# Editing a minibinder against a RelE/ParE family toxin

The starting design is a 77-residue minibinder that lays its β-strands across a helical face of the target, a RelE/ParE family toxin from a type II toxin-antitoxin system. One binder loop also meets a target strand. All structures and binding effects described here are computed predictions, not measurements.

Target sequence: MAPRRRRVVWAKSARQALDDVIGRIAEDSRDAARRVLSQALESASTLTSFAERGRGVPELGDPAIRELFVYSYRLLYEIRNGTVAVIGFVHGARDFDDWWQRSSLKTLLPPLTK

Starting design: SDGRIRFKIDLPIIDKDGKEYTAGIFVFVKDGKIDDIAAYLTRDGELVEVDEEMANDPSFQQAVEEAKEIAKEKLKQ

Predicted starting complex, target first:
């Protein structure tokens, strides 16, 4: 256990993406939606101590941007000094491309939320 | 299926220790009736699971009931 712990914070857009995914899954199965929600939050919480456990995002060449799989979903995060920022929650390569296009149009850093 | 609707409602809570969160509450509706709920908590940008202690917390339970009432009002529209 390294003495360094990081706060795991969710960008507003990543939280919205999670909400959208959960809502979409629940149209088919509310039990599946609950499991995905729980697993996403549990997986993200491990990053406070194990930020490097995820793999590099194959579409990107930045070693600070990594992903965890939550079932078939990709929980995208960035390792920062003192924090881990969850920056996306996407399904598959096509959803990643859509997410990336939207994030590059928003080049300003989002402010920290309360 | 097609008869299923969901609402996402964010409500403030204060736990038994005075710690403030926003509860993000999904209200699932099937055939015009509330079917189930799911939730997570946010505080200072962090998202956390609703554990057993929080699920039994009066402030959280009150927020869930308020979210259900808000969803019922939205269904009337």

Binder F26 rests against target D19 and I22, binder F28 against target A26 and R30, and binder Y40 against target R15 and D19. Acidic binder side chains pair with target R7, R30 and R34. Each step makes one edit to the current lead, the best binder so far, and is judged against it.

1. F26I replaces the aromatic ring on binder strand 2 that contacts target D19 and I22. The variant scores far below the starting design, which remains the current lead. The calculation cannot place it reliably on the target. A likely reason is that the shorter, branched isoleucine cannot cover the same surface as the ring.

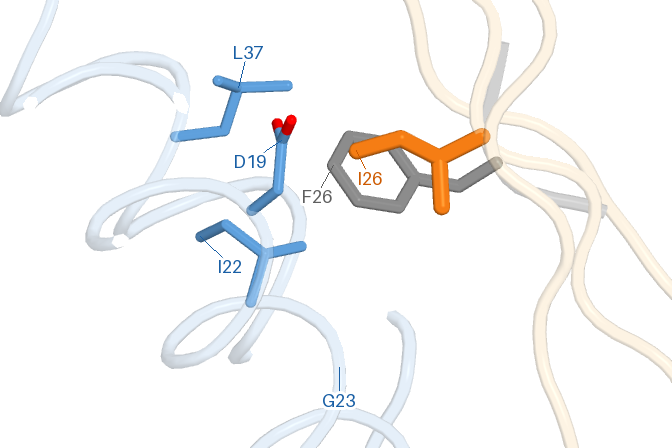
F26I near target D19, I22, G23 and L37, with the old side chain gray, the new one orange and target residues blue. The close-ups each come from a single predicted structure, whose polar contacts are dashed; the text follows the consensus of the predictions, so the two can differ.

2. I37T changes a strand 3 residue whose backbone hydrogen-bonds to target R34. The edit is predicted to strengthen binding greatly and enters the current lead. The backbone bond persists, while binder R4 loses contact with target E27, binder D36 leaves target R30, and binder K30 comes near that same arginine. These changes do not explain the gain; the smaller side chain may simply fit the strand better.

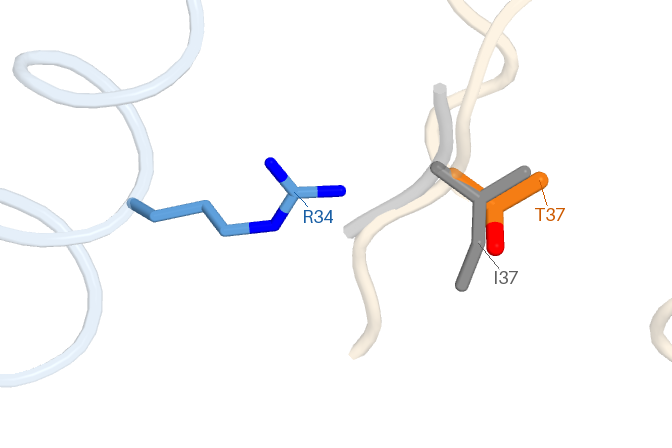
I37T beside target R34.

3. T37M puts a long, flexible side chain in place of that threonine, whose backbone bonds to target R34. The calculation strongly disfavors it, and T37 stays. Methionine makes the same bond, so the cause may lie in how its extra length is accommodated.

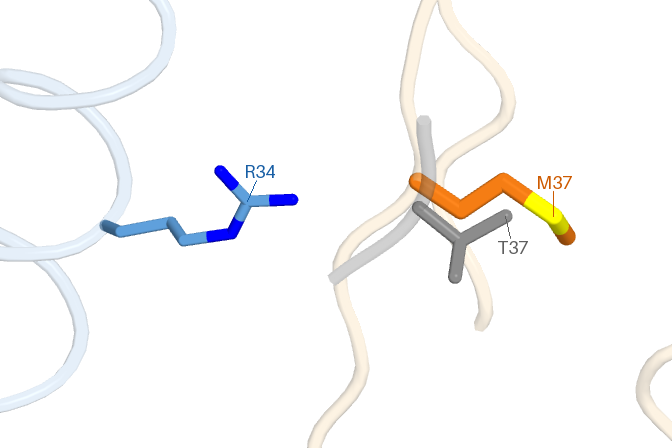
T37M with target R34.

4. T37K brings a positive charge to the same position, again replacing the threonine bonded to target R34. The predicted effect is negative, and the edit is dropped. The backbone bond is intact. Lysine lacks threonine's branch at the β-carbon, a feature that generally suits strands and may matter here.

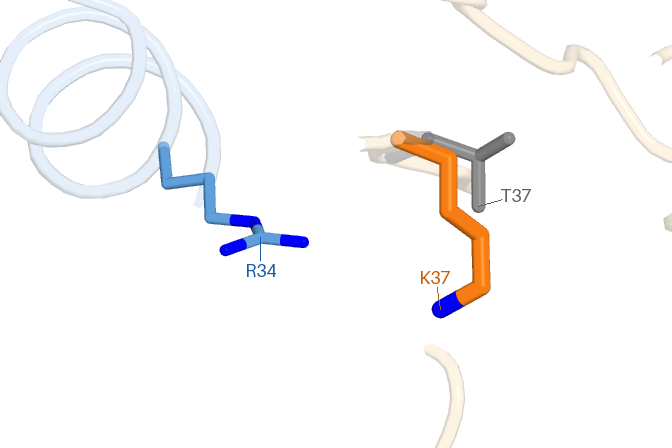
T37K next to target R34.

5. G45I adds a side chain to the loop glycine that shares a backbone-to-backbone hydrogen bond with target W10. It is expected to hurt binding badly, so glycine is retained. Isoleucine keeps the bond and touches target V9, but binder D44 trades its backbone bond to target R7 for a salt bridge, and binder D10 loses its salt bridge to target R15. The loop may need a conformation that glycine adopts easily and isoleucine does not.

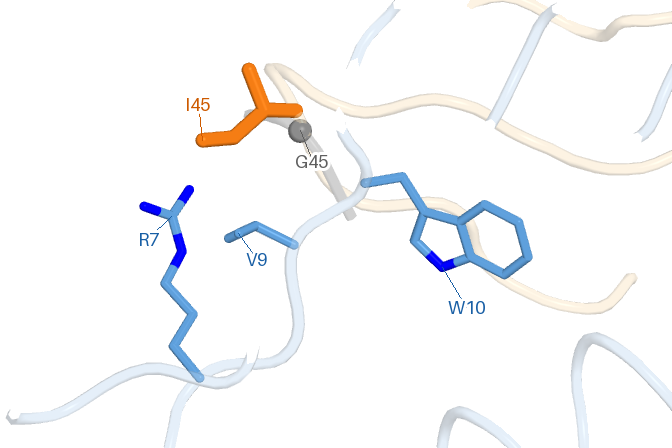
G45I alongside target R7, V9 and W10.

6. T37D substitutes a short acidic residue for the threonine at target R34. It scores below the current lead and is set aside. Aspartate preserves the backbone bond but forms no salt bridge with the arginine. Small size alone is apparently not enough.

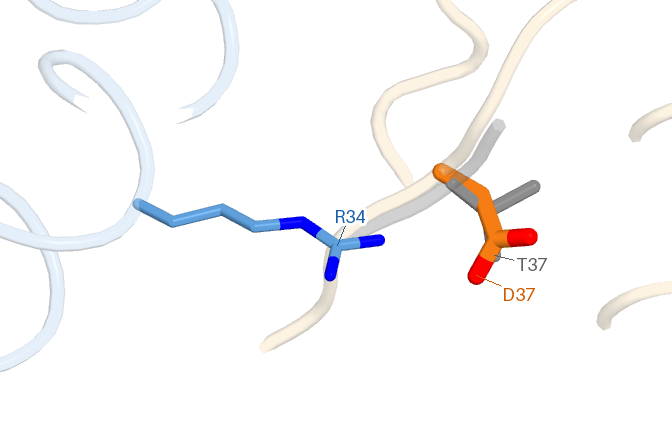
T37D and target R34.

7. F28L exchanges the strand 2 ring lying against target A26 and R30 for an aliphatic side chain. The predicted effect is strongly negative, and F28 stays. No dependable bound arrangement emerges. Leucine probably cannot match the broad, flat surface that phenylalanine offers to the alanine and the arginine's hydrocarbon stem.

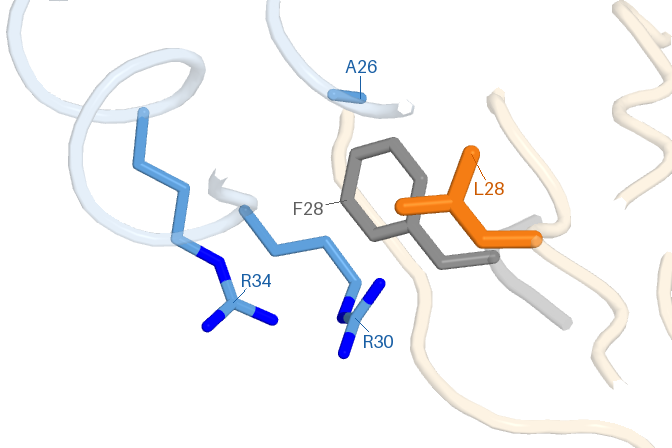
F28L near target A26, R30 and R34.

8. T42L enlarges a strand 3 residue that only grazes target R15. The calculation favors the edit, and it joins I37T in the current lead. Leucine now lies against R15, plausibly covering the nonpolar part of its side chain. Binder R4, F26 and D36 also gain contacts with target E27, L37 and R30, respectively, and binder K30 no longer sits near target R30.

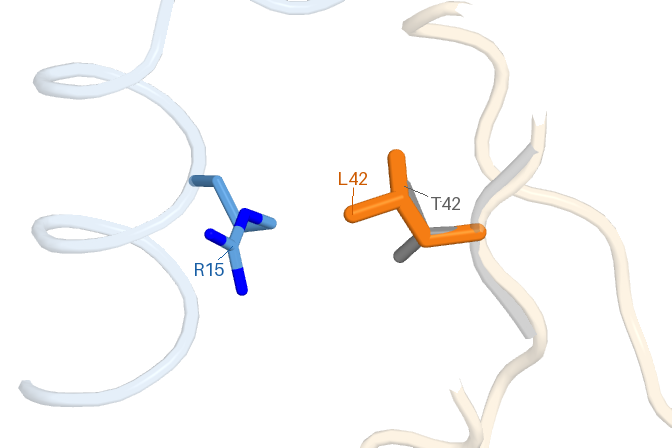
T42L beside target R15.

9. D10L removes the strand 1 carboxylate that forms a salt bridge with target R15. This is predicted to weaken binding severely, and D10 is kept. The variant's placement on the target is too uncertain to give contacts. Read with step 8, the result suggests that R15 welcomes nonpolar contact but still needs a partner for its charge.

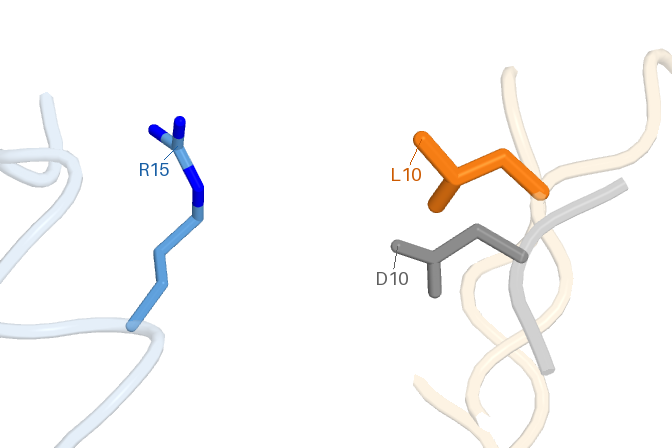
D10L with target R15.

10. E49K reverses the charge of a loop residue that hydrogen-bonds to target S38 and leans on target L41. The variant scores about level with the current lead, which keeps E49. Lysine maintains both contacts and adds a salt bridge to target E42. An exposed ion pair may gain little over the interactions each partner already has with water.

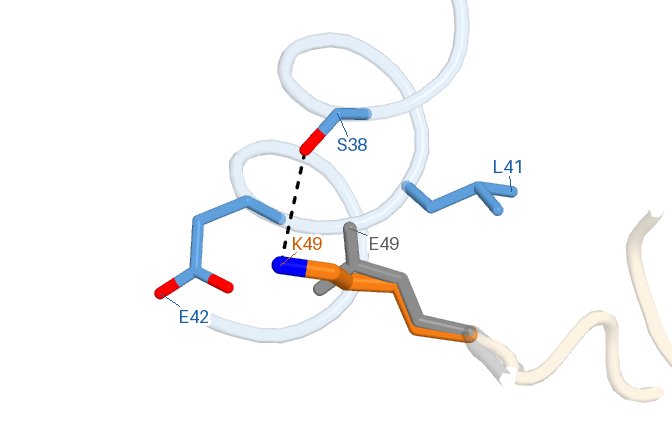
E49K near target S38, L41 and E42.

11. R6N shortens a strand 1 residue that, in the current lead, contacts target G23 and forms a salt bridge with target D20. The edit is expected to help and is carried forward. Asparagine gives up the salt bridge, stays against G23 and hydrogen-bonds to its backbone. Glycine leaves the helix backbone accessible, which probably suits a short polar side chain.

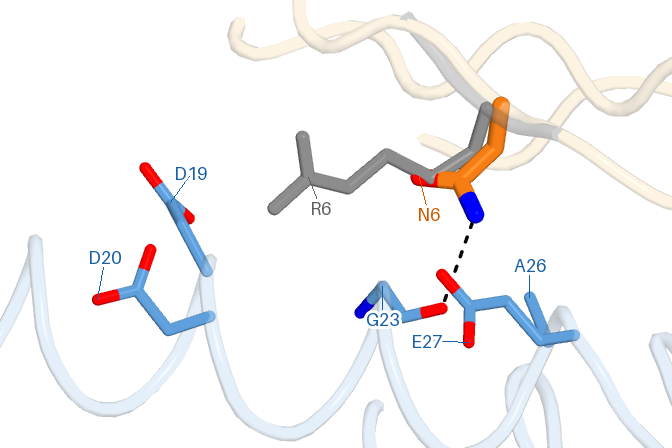
R6N among target D19, D20, G23, A26 and E27.

12. D36A trims a strand 3 aspartate that rests on target R30 and forms salt bridges with both R30 and R34. Predicted binding is essentially unchanged, and the edit is not adopted. Alanine loses the salt bridges but still touches R30, and binder D35 gains a backbone hydrogen bond to that arginine. Either the bridges contribute little or the new bond compensates.

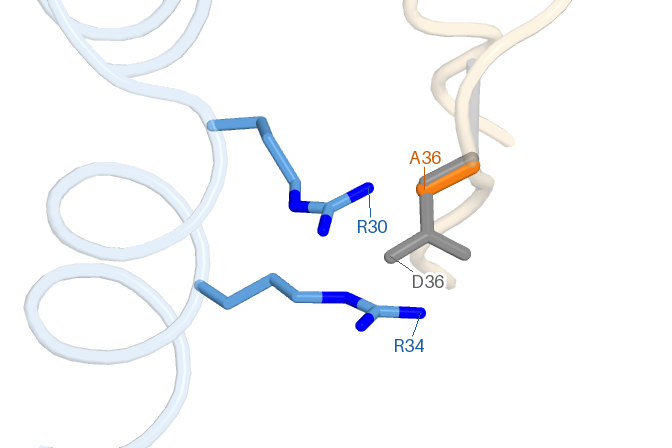
D36A beside target R30 and R34.

13. T37V swaps a hydroxyl for a methyl group on the residue whose backbone bonds to target R34. The calculation shows no clear preference, so threonine stays. The bond remains, and binder N6 picks up a contact with target A26. Since valine matches threonine, whereas isoleucine, methionine, lysine and aspartate score below it, a compact β-branched shape seems to matter more than the hydroxyl.

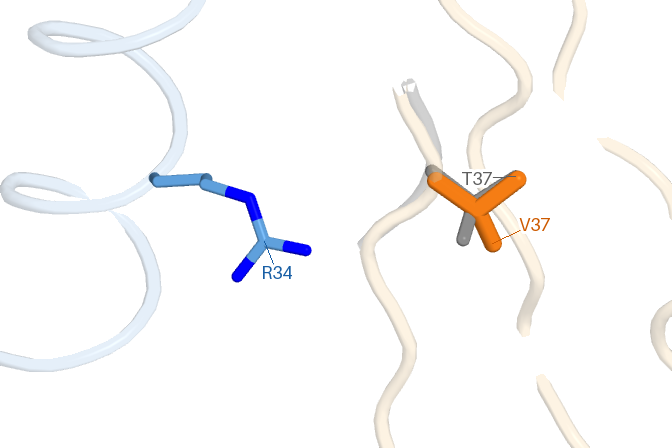
T37V next to target R34.

14. E46Q neutralizes the strand 4 glutamate that lies against target R7 and pairs with its charge. The predicted effect is neutral, leaving the current lead as it is. Glutamine only brushes target R7, V8 and V9, which suggests that the lost side-chain interaction carries little weight.

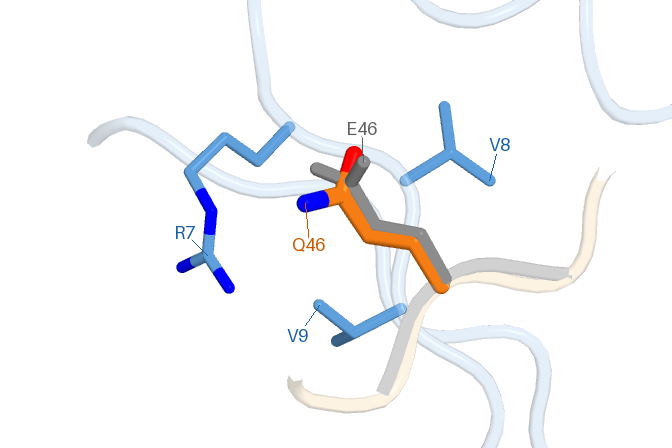
E46Q alongside target R7, V8 and V9.

15. D36E lengthens the acid paired with target R30 and R34. It is expected neither to help nor to hurt, and D36 remains. Glutamate keeps the salt bridges and the contact with R30, but sits near the like charge of target D31. Any benefit from the longer reach may be offset by that repulsion.

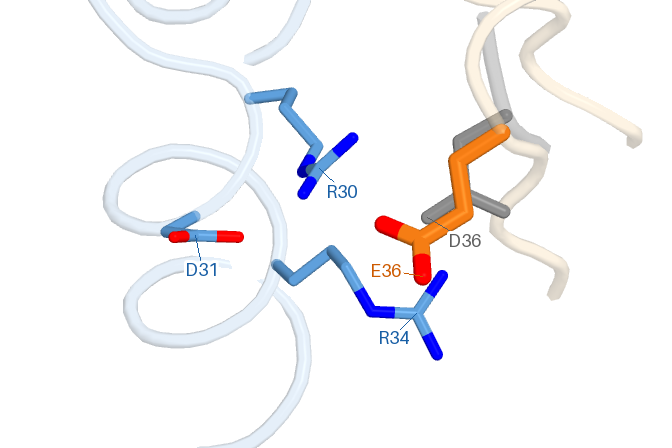
D36E with target R30, D31 and R34.

16. D36N converts the same aspartate, the partner of target R30 and R34, into a neutral amide. The edit is disfavored by the calculation and discarded. Asparagine makes only glancing contact with either arginine. Loss of charge cannot be the whole reason, because alanine is tolerated. The difference may be close contact with R30, which aspartate, alanine and glutamate all retain.

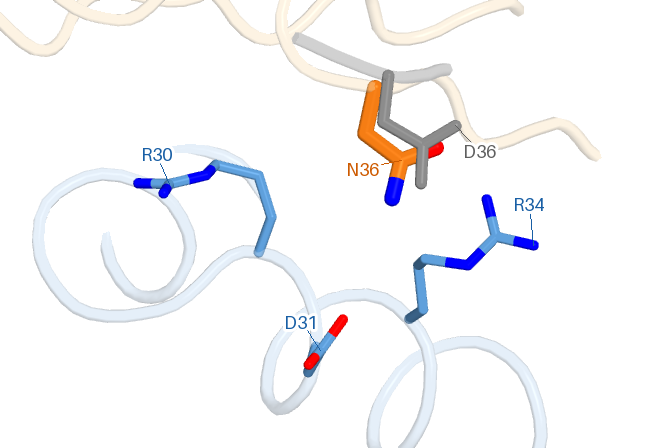
D36N near target R30, D31 and R34.

The best design in the series combines R6N, I37T and T42L. It scores far above the starting design, and its interface is predicted with confidence.

Final design: SDGRINFKIDLPIIDKDGKEYTAGIFVFVKDGKIDDTAAYLLRDGELVEVDEEMANDPSFQQAVEEAKEIAKEKLKQ

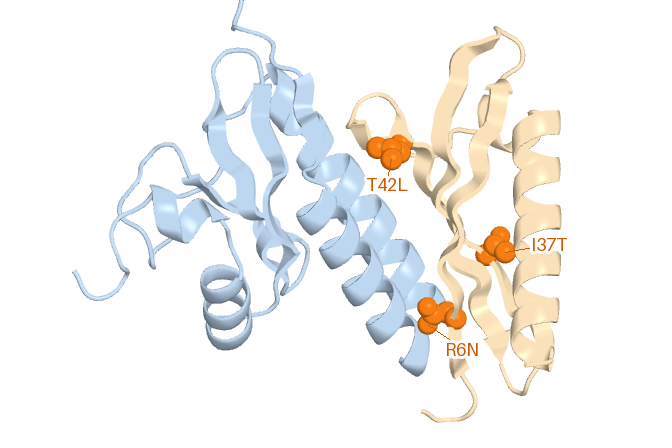
The final complex, with the target pale blue, the binder pale orange and the side chains changed by R6N, I37T and T42L as orange spheres.

Against this target, the predictions favor phenylalanines at binder positions 26 and 28, covering the helical surface around target I22, A26, A33 and L37. At target R15 they favor both an acid at binder position 10 and nonpolar contact from a leucine at 42. They also prefer a compact β-branched residue at binder position 37, glycine in the loop at 45, and a short hydrogen-bonding side chain at 6, facing target G23. Binder Y40 and L47 contact target R15 and its surroundings in both the starting and final models, though no edit tests them.

Charge appears less important at binder positions 36, 46 and 49, provided residue 36 stays against target R30. The edits to avoid, according to the predictions, are smaller aliphatic replacements for the phenylalanines, a nonpolar residue at 10, bulk at 45, asparagine at 36, and side chains at 37 that are larger than threonine or valine or lack their β-branch.